The target is citrate-binding protein from Hevea brasiliensis: DPTDGFTEVPLTEDNFVIQKPYDKPLNDRYSYKNGIRRLWVYENDKPFKVGSPTRPRTEIRIKGHDYSSGVWQFEGQVHVPEGTSGVTVMQVFGAVNKATALQLRVYNGDLKSYKSNSVATDIYNKWLRVNVIHKVGKGEITVFINGQQKLVVNDDGPAEHYFKCGVYAAPDGSSNYMESRWKNIKLYKSDNK

The starting design is a 63-residue minibinder: MISTEELERKFRAFYRWARRRNPTLSAREYVEAYERFYGIELTDDELETVDTLAHDLVDDDAR

Structure prediction before any mutation:
């Protein structure tokens, strides 16, 4: 199991900061009911900051545990309804002279790293367990789907890193409406320092 | 202040030119080349937009 050798880092609601279109109240783009966090955005929404040239998002920024060393792991279960496409649903944020080390995207029912390697297919309308391990000392990110390793990539160098999940419109090919649902979001740190 | 559309359009144009000259660069290397070519330092948000787009362009051309 990808969590073997890891210790859970407790999270409370204070750790779940929602980045959303700046002109929308929270409940217009986010809900948390029965343990399920629903995040959605439209392609014509505003960015999360006034004047920002970034595309629209509604994302959980996991705050309070930014890291620049060690071995860290994100875990969560994601459900993407059919019709959502051209959208990033999970990120490892932070890189030397770059904003992002990894983006997991949904295109027409496939989960990919950016537009390249498929890590899962036929993902619509079901729950997937996602684990992402970042070995900062090796510059390496490993993606697991349902407990199975699917991808190993290099990060883009040392930075302050953190995990994000939700919906973030891709540069092109976004559906008009984009939604992901997340549950059981957890953070882990390796026992092996 | 530059819009998302204008920034992406400007980077796409630069990328097409740069790729003809150096077709094997990484996404990061194209972003760095963009900054050097225009003599600019991208803000954090501009960098996020341009980096995301650069990965897509490199992936599209790898197919």

Every structure and every effect on binding described here is a computer prediction, not a measurement.

Is predicted binding tighter or looser after the binder substitutions T4V and D51N? Tighter, and this design becomes the running best. In helix 1, Val4 gives up threonine's hydrogen bond to the target's Pro53 backbone but rests against both Pro53 and Thr54. In helix 3, Asp51 formed a salt bridge with target Lys98 yet lay near the negative Asp156, whereas neutral Asn51 touches target Ala99. Better packing, less repulsion or both may explain the gain.

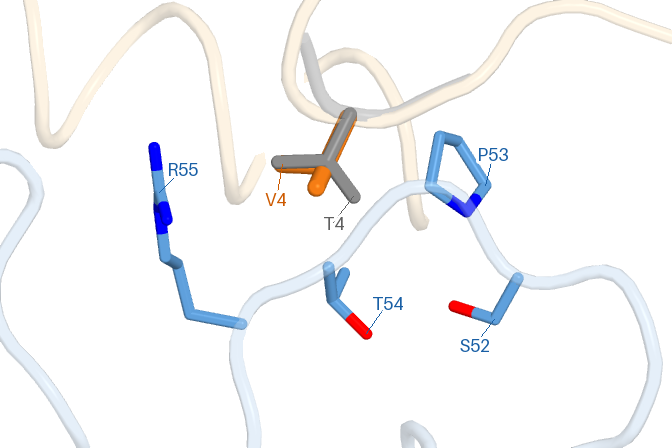
T4V beside target Ser52, Pro53, Thr54 and Arg55, with the old side chain gray, the new one orange and target residues blue. Only one of the repeated predictions is pictured each time, with dashes for its possible hydrogen bonds; the text counts only contacts that most of the models share.

V4S with T49Q: keep or toss, going by predicted binding? Toss; it worsens greatly. Binder Val4 lay against target Pro53 and Thr54, while Thr49 in helix 3 hydrogen-bonded to the Pro53 backbone. The new design cannot be placed reliably, perhaps because both substitutions disturb its hold on the same target loop.

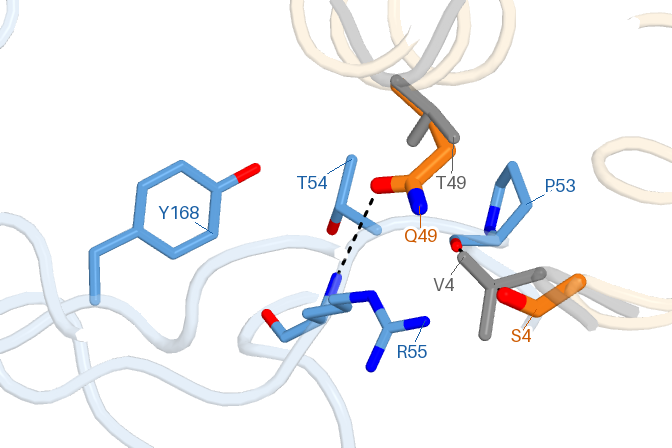
T49Q and V4S with target Pro53, Thr54, Arg55 and Tyr168.

Do E48Q and T49Q leave predicted binding intact? No, they impair it. Glu48 in helix 3 made a salt bridge to target Arg57, touched Phe93 and hydrogen-bonded to Tyr168; uncharged Gln48 only grazes them. Binder Gln49 trades the bond to target Pro53 for bonds to Tyr168 and the Arg55 backbone, which apparently do not compensate.

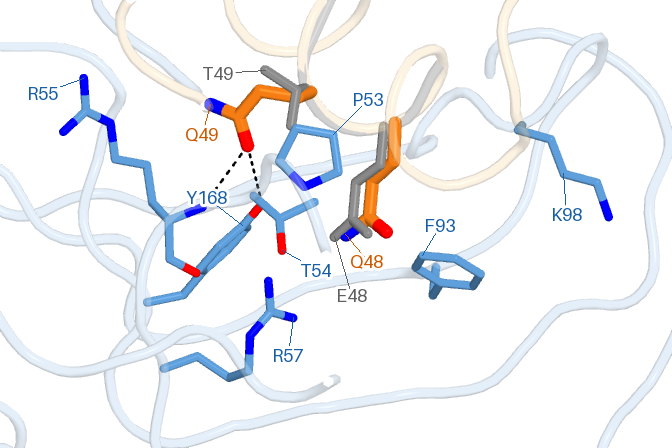
E48Q and T49Q with target Pro53, Arg55, Arg57, Phe93 and Tyr168.

Would D60E hurt the binder's modelled grip on the target? Yes, it is predicted to weaken binding. Late in helix 3, both Asp60 and Glu60 lie against target Lys115 and pair with its charge. Binder Asp59 loses contact with target Ser116, but other contacts appear, so the cause is unclear.

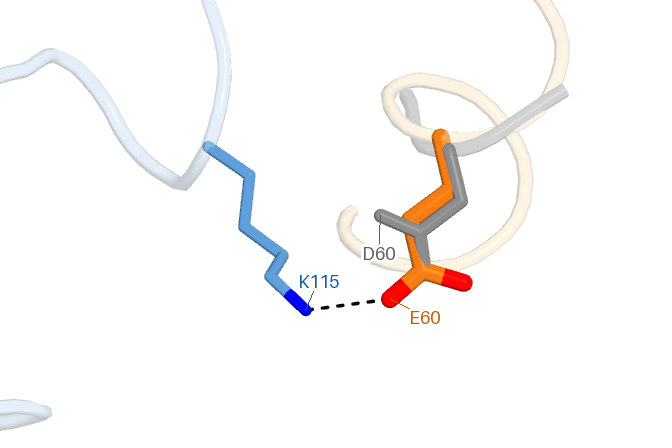
D60E beside target Lys115.

Is predicted binding preserved with V4S and E48M? No, it is sharply reduced, and no dependable bound arrangement emerges. Serine offers target Pro53 less nonpolar surface than valine, and methionine cannot reproduce the binder glutamate's bonds to target Arg57 and Tyr168. Either loss could contribute.

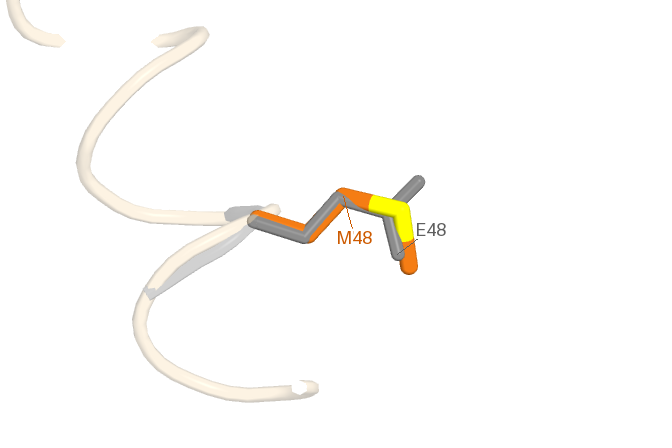
E48M, with the old binder overlaid on the new pose.

Tighter or looser predicted binding after D59E? Tighter, so it joins the running best. Asp59 in helix 3 hydrogen-bonded to the target's Lys115 backbone and touched Ser116. Glu59 keeps that bond, lies against both residues and adds bonds to the backbone and side chain of Ser116. Its extra carbon probably provides the necessary reach.

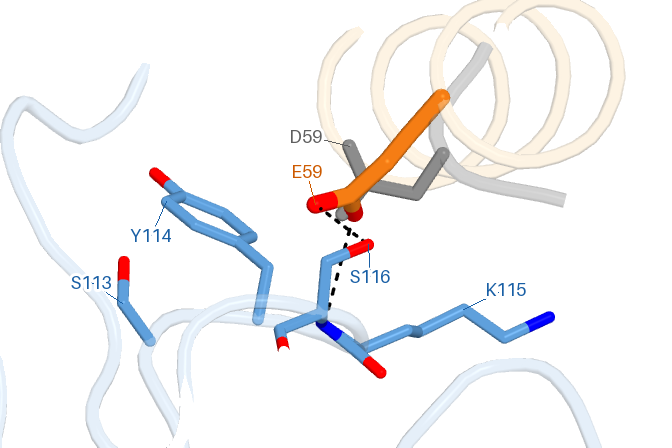
D59E with target Ser113, Tyr114, Lys115 and Ser116.

V4E with E46Y: keep or toss? Toss; predicted binding falls steeply. Binder Glu4 retains valine's contacts and adds a salt bridge to target Arg55, while Tyr46 in helix 3 touches target Pro53 as glutamate did. Elsewhere, binder Met1, Arg28 and Asp44 lose some packing. These shifts hardly explain so large a drop, but they show that an added salt bridge guarantees nothing.

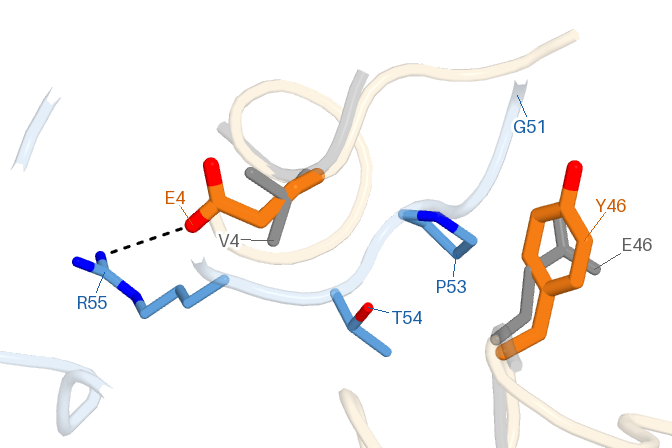
V4E and E46Y with target Gly51, Pro53, Thr54 and Arg55.

Do S3T and F37H leave predicted binding intact? Yes, they improve it slightly, and both are carried forward. Position 3, in the binder's opening loop, only brushes target Pro53 with either side chain. Position 37, in helix 2, has no lasting target contact before or after. The contacts do not explain this small gain.

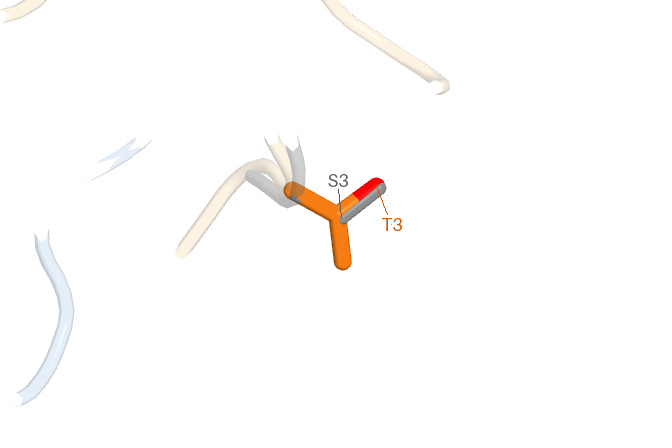
A close view of S3T in the binder.

Would R28K with E59Y hurt the binder's grip? Yes, predicted binding is far weaker, and the binder's placement becomes uncertain. Arg28 in helix 2 touched target Val96 and held Asp156 through a salt bridge and a backbone hydrogen bond. Lysine keeps the charge but has fewer hydrogen-bonding options, while bulky tyrosine may fit poorly where binder Glu59 met target Lys115 and Ser116.

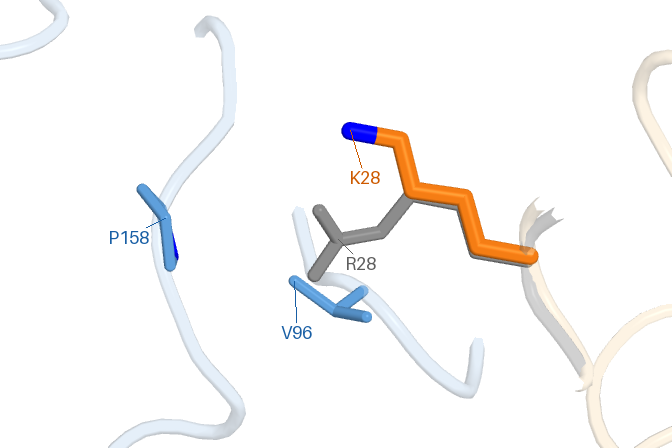
R28K near target Val96 and Pro158, with the old binder overlaid on the new pose.

Is predicted binding preserved in the D44F design? No, it is greatly reduced. Asp44 in helix 3 lay against target Lys98 and formed a salt bridge with it; with Phe44, no trustworthy complex is found. This lone substitution suggests that a small acidic side chain suits the spot much better than a large, uncharged ring.

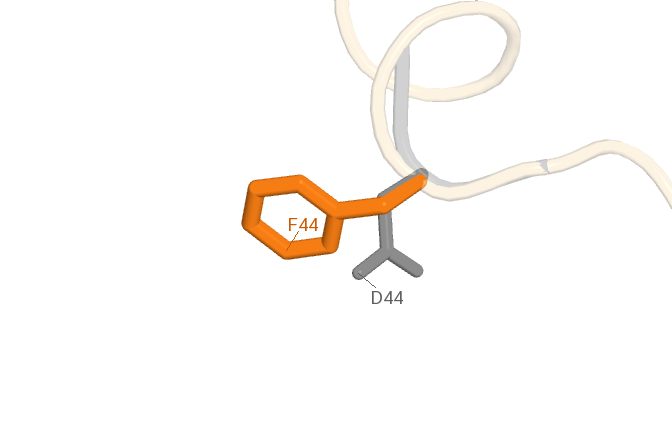
D44F, with the old binder superimposed on the new pose.

Is modelled binding tighter or looser after S26T and E35Q? Slightly tighter, and both enter the running best. Neither binder position, 26 in a loop or 35 in helix 2, touches the target consistently with its old or new side chain, so the benefit has no evident explanation at the interface.

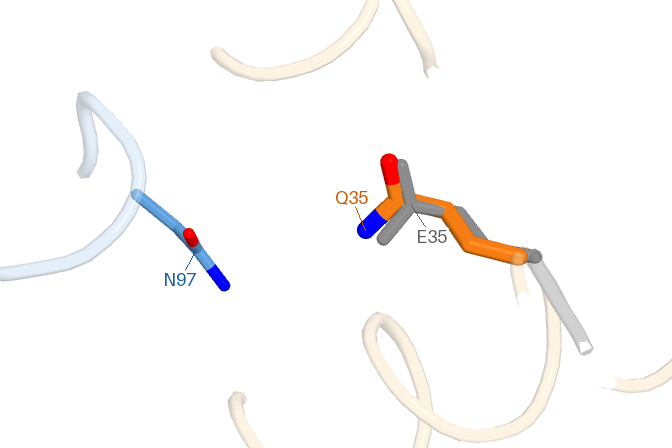
E35Q near target Asn97.

D44A with T52D: keep or toss? Toss; computed binding is much worse, with no reliable docked position. Alanine removes the acidic group beside target Lys98. Thr52 in helix 3 hydrogen-bonded to target Gln103 and rested on Pro171, whose nonpolar ring may be a poor neighbor for aspartate. The two effects cannot be separated here.

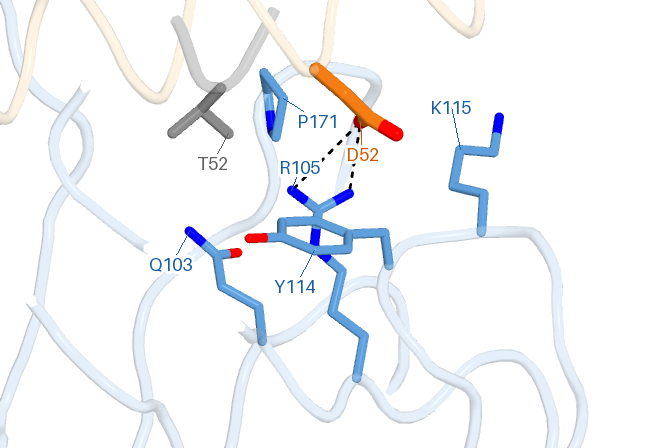
T52D with target Gln103, Arg105, Tyr114, Lys115 and Pro171.

Do V4L and E48Q leave modelled binding intact? No, they impair it. Binder Leu4 covers target Pro53, Thr54 and Arg55, as valine does in the running best. Binder Gln48 again loses the bonds to target Arg57 and Tyr168. That repetition points to the missing negative charge, although E48Q is not tested alone.

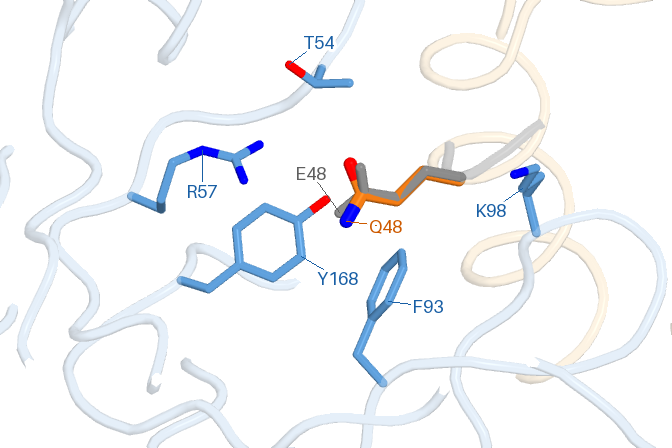
E48Q with target Thr54, Arg57, Phe93, Lys98 and Tyr168.

Would E46F with E59D hurt the binder's hold? Yes, binding is expected to weaken. Binder Phe46 settles against target Pro53, which glutamate scarcely reached, and binder Asp59 keeps the same kinds of contact with target Lys115 and Ser116. Reversing the earlier favorable D59E is a plausible cause, though the local contacts show no loss.

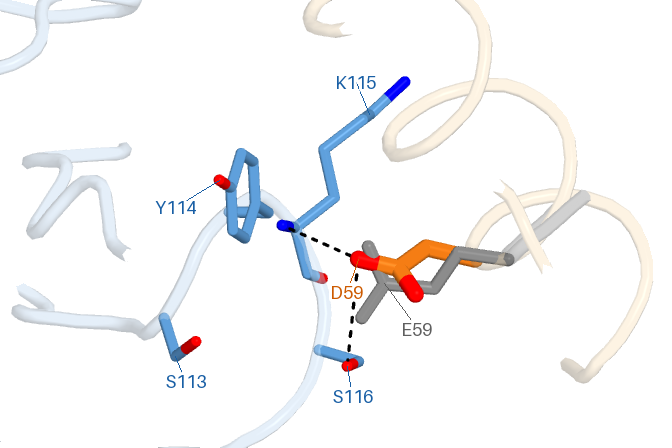
E59D with target Ser113, Tyr114, Lys115 and Ser116.

Is computed binding preserved with R28Y and H55M? No, it is reduced. Binder Tyr28 still touches target Val96 and adds Asn97, but forfeits arginine's salt bridge to Asp156. In helix 3, Met55 leans on target Tyr114 as histidine did. The lost charge pair is the more obvious suspect, but either substitution may matter.

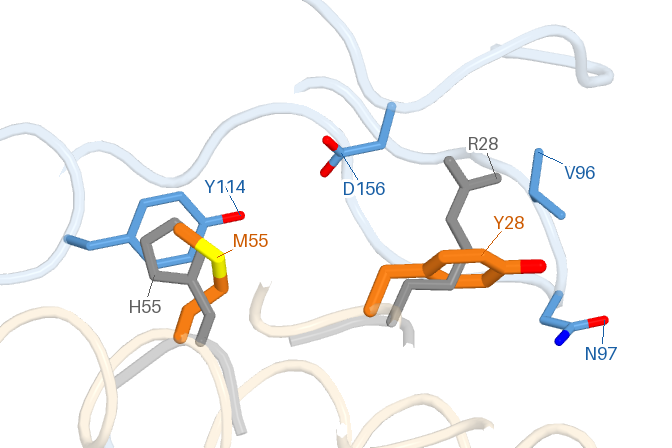
R28Y and H55M with target Val96, Asn97, Tyr114 and Asp156.

Tighter or looser predicted binding after V4A and H55K? Looser. Binder Ala4 meets the same target residues as valine, with less surface to offer. Binder Lys55 stays against target Tyr114, adding hydrogen bonds to it and the Thr100 backbone, plus a salt bridge to Asp156. Packing lost elsewhere, including binder Glu48 against target Phe93, may outweigh these additions.

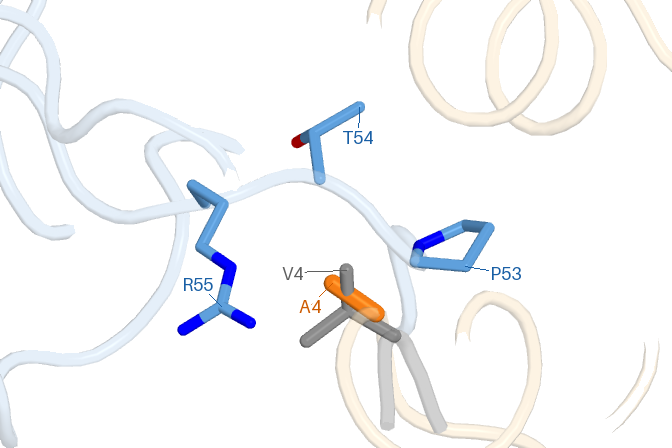
V4A with target Pro53, Thr54 and Arg55.

V4A with E59D: keep or toss? Toss; modelled binding worsens. Binder Ala4 no longer reaches target Arg55, and binder Asp59 keeps its hydrogen bonds but stops packing against target Lys115. Shortening both side chains probably loosens the fit.

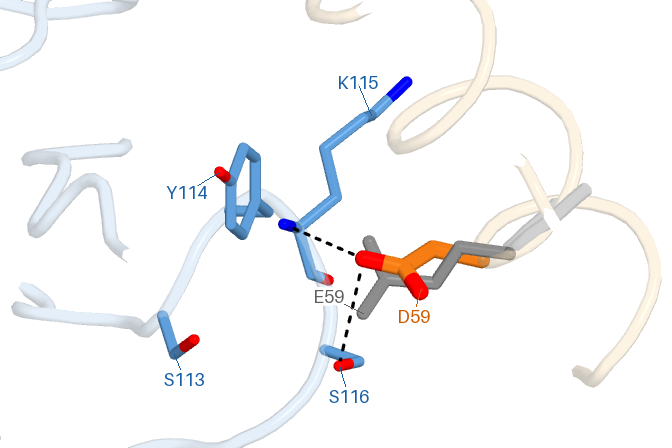
E59D beside target Ser113, Tyr114, Lys115 and Ser116.

Do L47A and T52D leave predicted binding intact? No, they weaken it. Leu47 in helix 3 lay along target Lys98, which alanine hardly reaches. Binder Asp52 keeps the hydrogen bond to target Gln103 and gains one to Tyr168, but leaves Pro171. Meanwhile binder Glu48 loses its own bond to Tyr168, suggesting that the two acids compete.

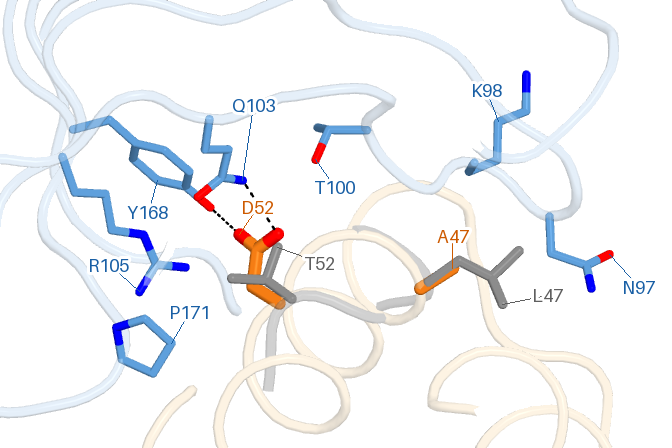
T52D and L47A with target Asn97, Lys98, Gln103, Tyr168 and Pro171.

Would D60E with R63E hurt the binder's grip? Yes, predicted binding weakens greatly. Binder Glu60 keeps the salt bridge to target Lys115 but now approaches the negative Asp172. At the binder's tail, Glu63 hydrogen-bonds to target Ser116, replacing arginine's bond to the Lys115 backbone, and binder Glu59 loses its bond to that backbone too. Excess negative charge may unsettle this end.

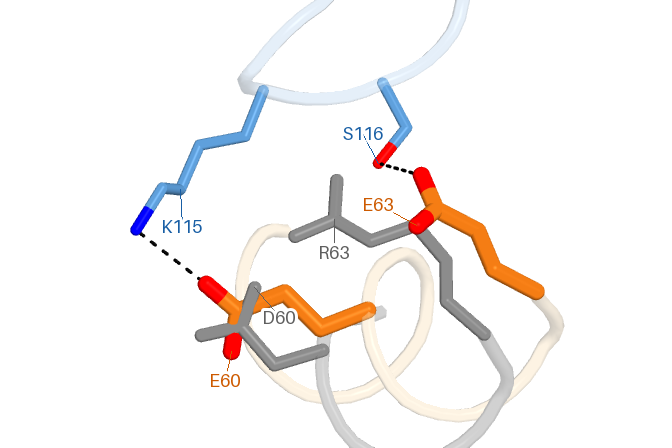
D60E and R63E with target Lys115 and Ser116.

The best design overall carries S3T, T4V, S26T, E35Q, F37H, D51N and D59E. Its interface is modelled with confidence, and it is predicted to bind far better than the start: MITVEELERKFRAFYRWARRRNPTLTAREYVEAYQRHYGIELTDDELETVNTLAHDLVEDDAR

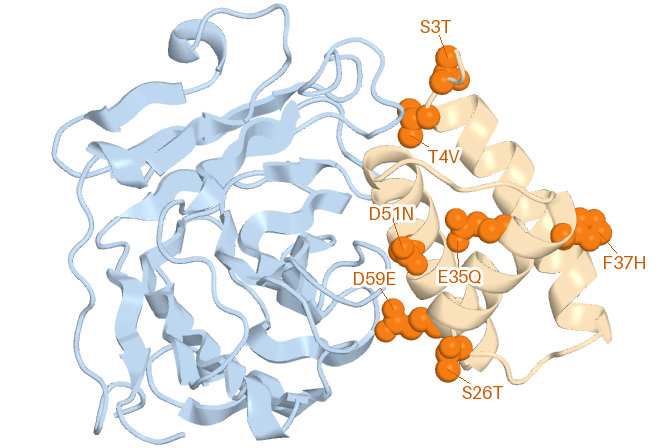
The final complex, with the target pale blue, the binder pale orange and side chains that differ from the start as orange spheres.

The predictions favor a binder whose helix 3 presents well-placed acids to the target's basic residues: Asp44 near Lys98, Asp45 to Lys49, Glu48 to Arg57, Asp56 to Arg105 and Asp60 to Lys115. Length matters as well as charge, since single substitutions favor glutamate at binder position 59 but aspartate at 60. The roles of Asp45 and Asp56 rest on contacts alone.

Paired substitutions suggest, less firmly, that the binder benefits from nonpolar Val4 against the target's Pro53 loop, Leu47 along target Lys98, neutral Asn51 and Thr52, His55 beside target Tyr114, and Arg28 reaching target Asp156. The predictions disfavor an aromatic ring at binder position 44, as well as designs that remove the charge at 48, shrink or charge Val4, put an acid at 52 or crowd more negative charge into the tail.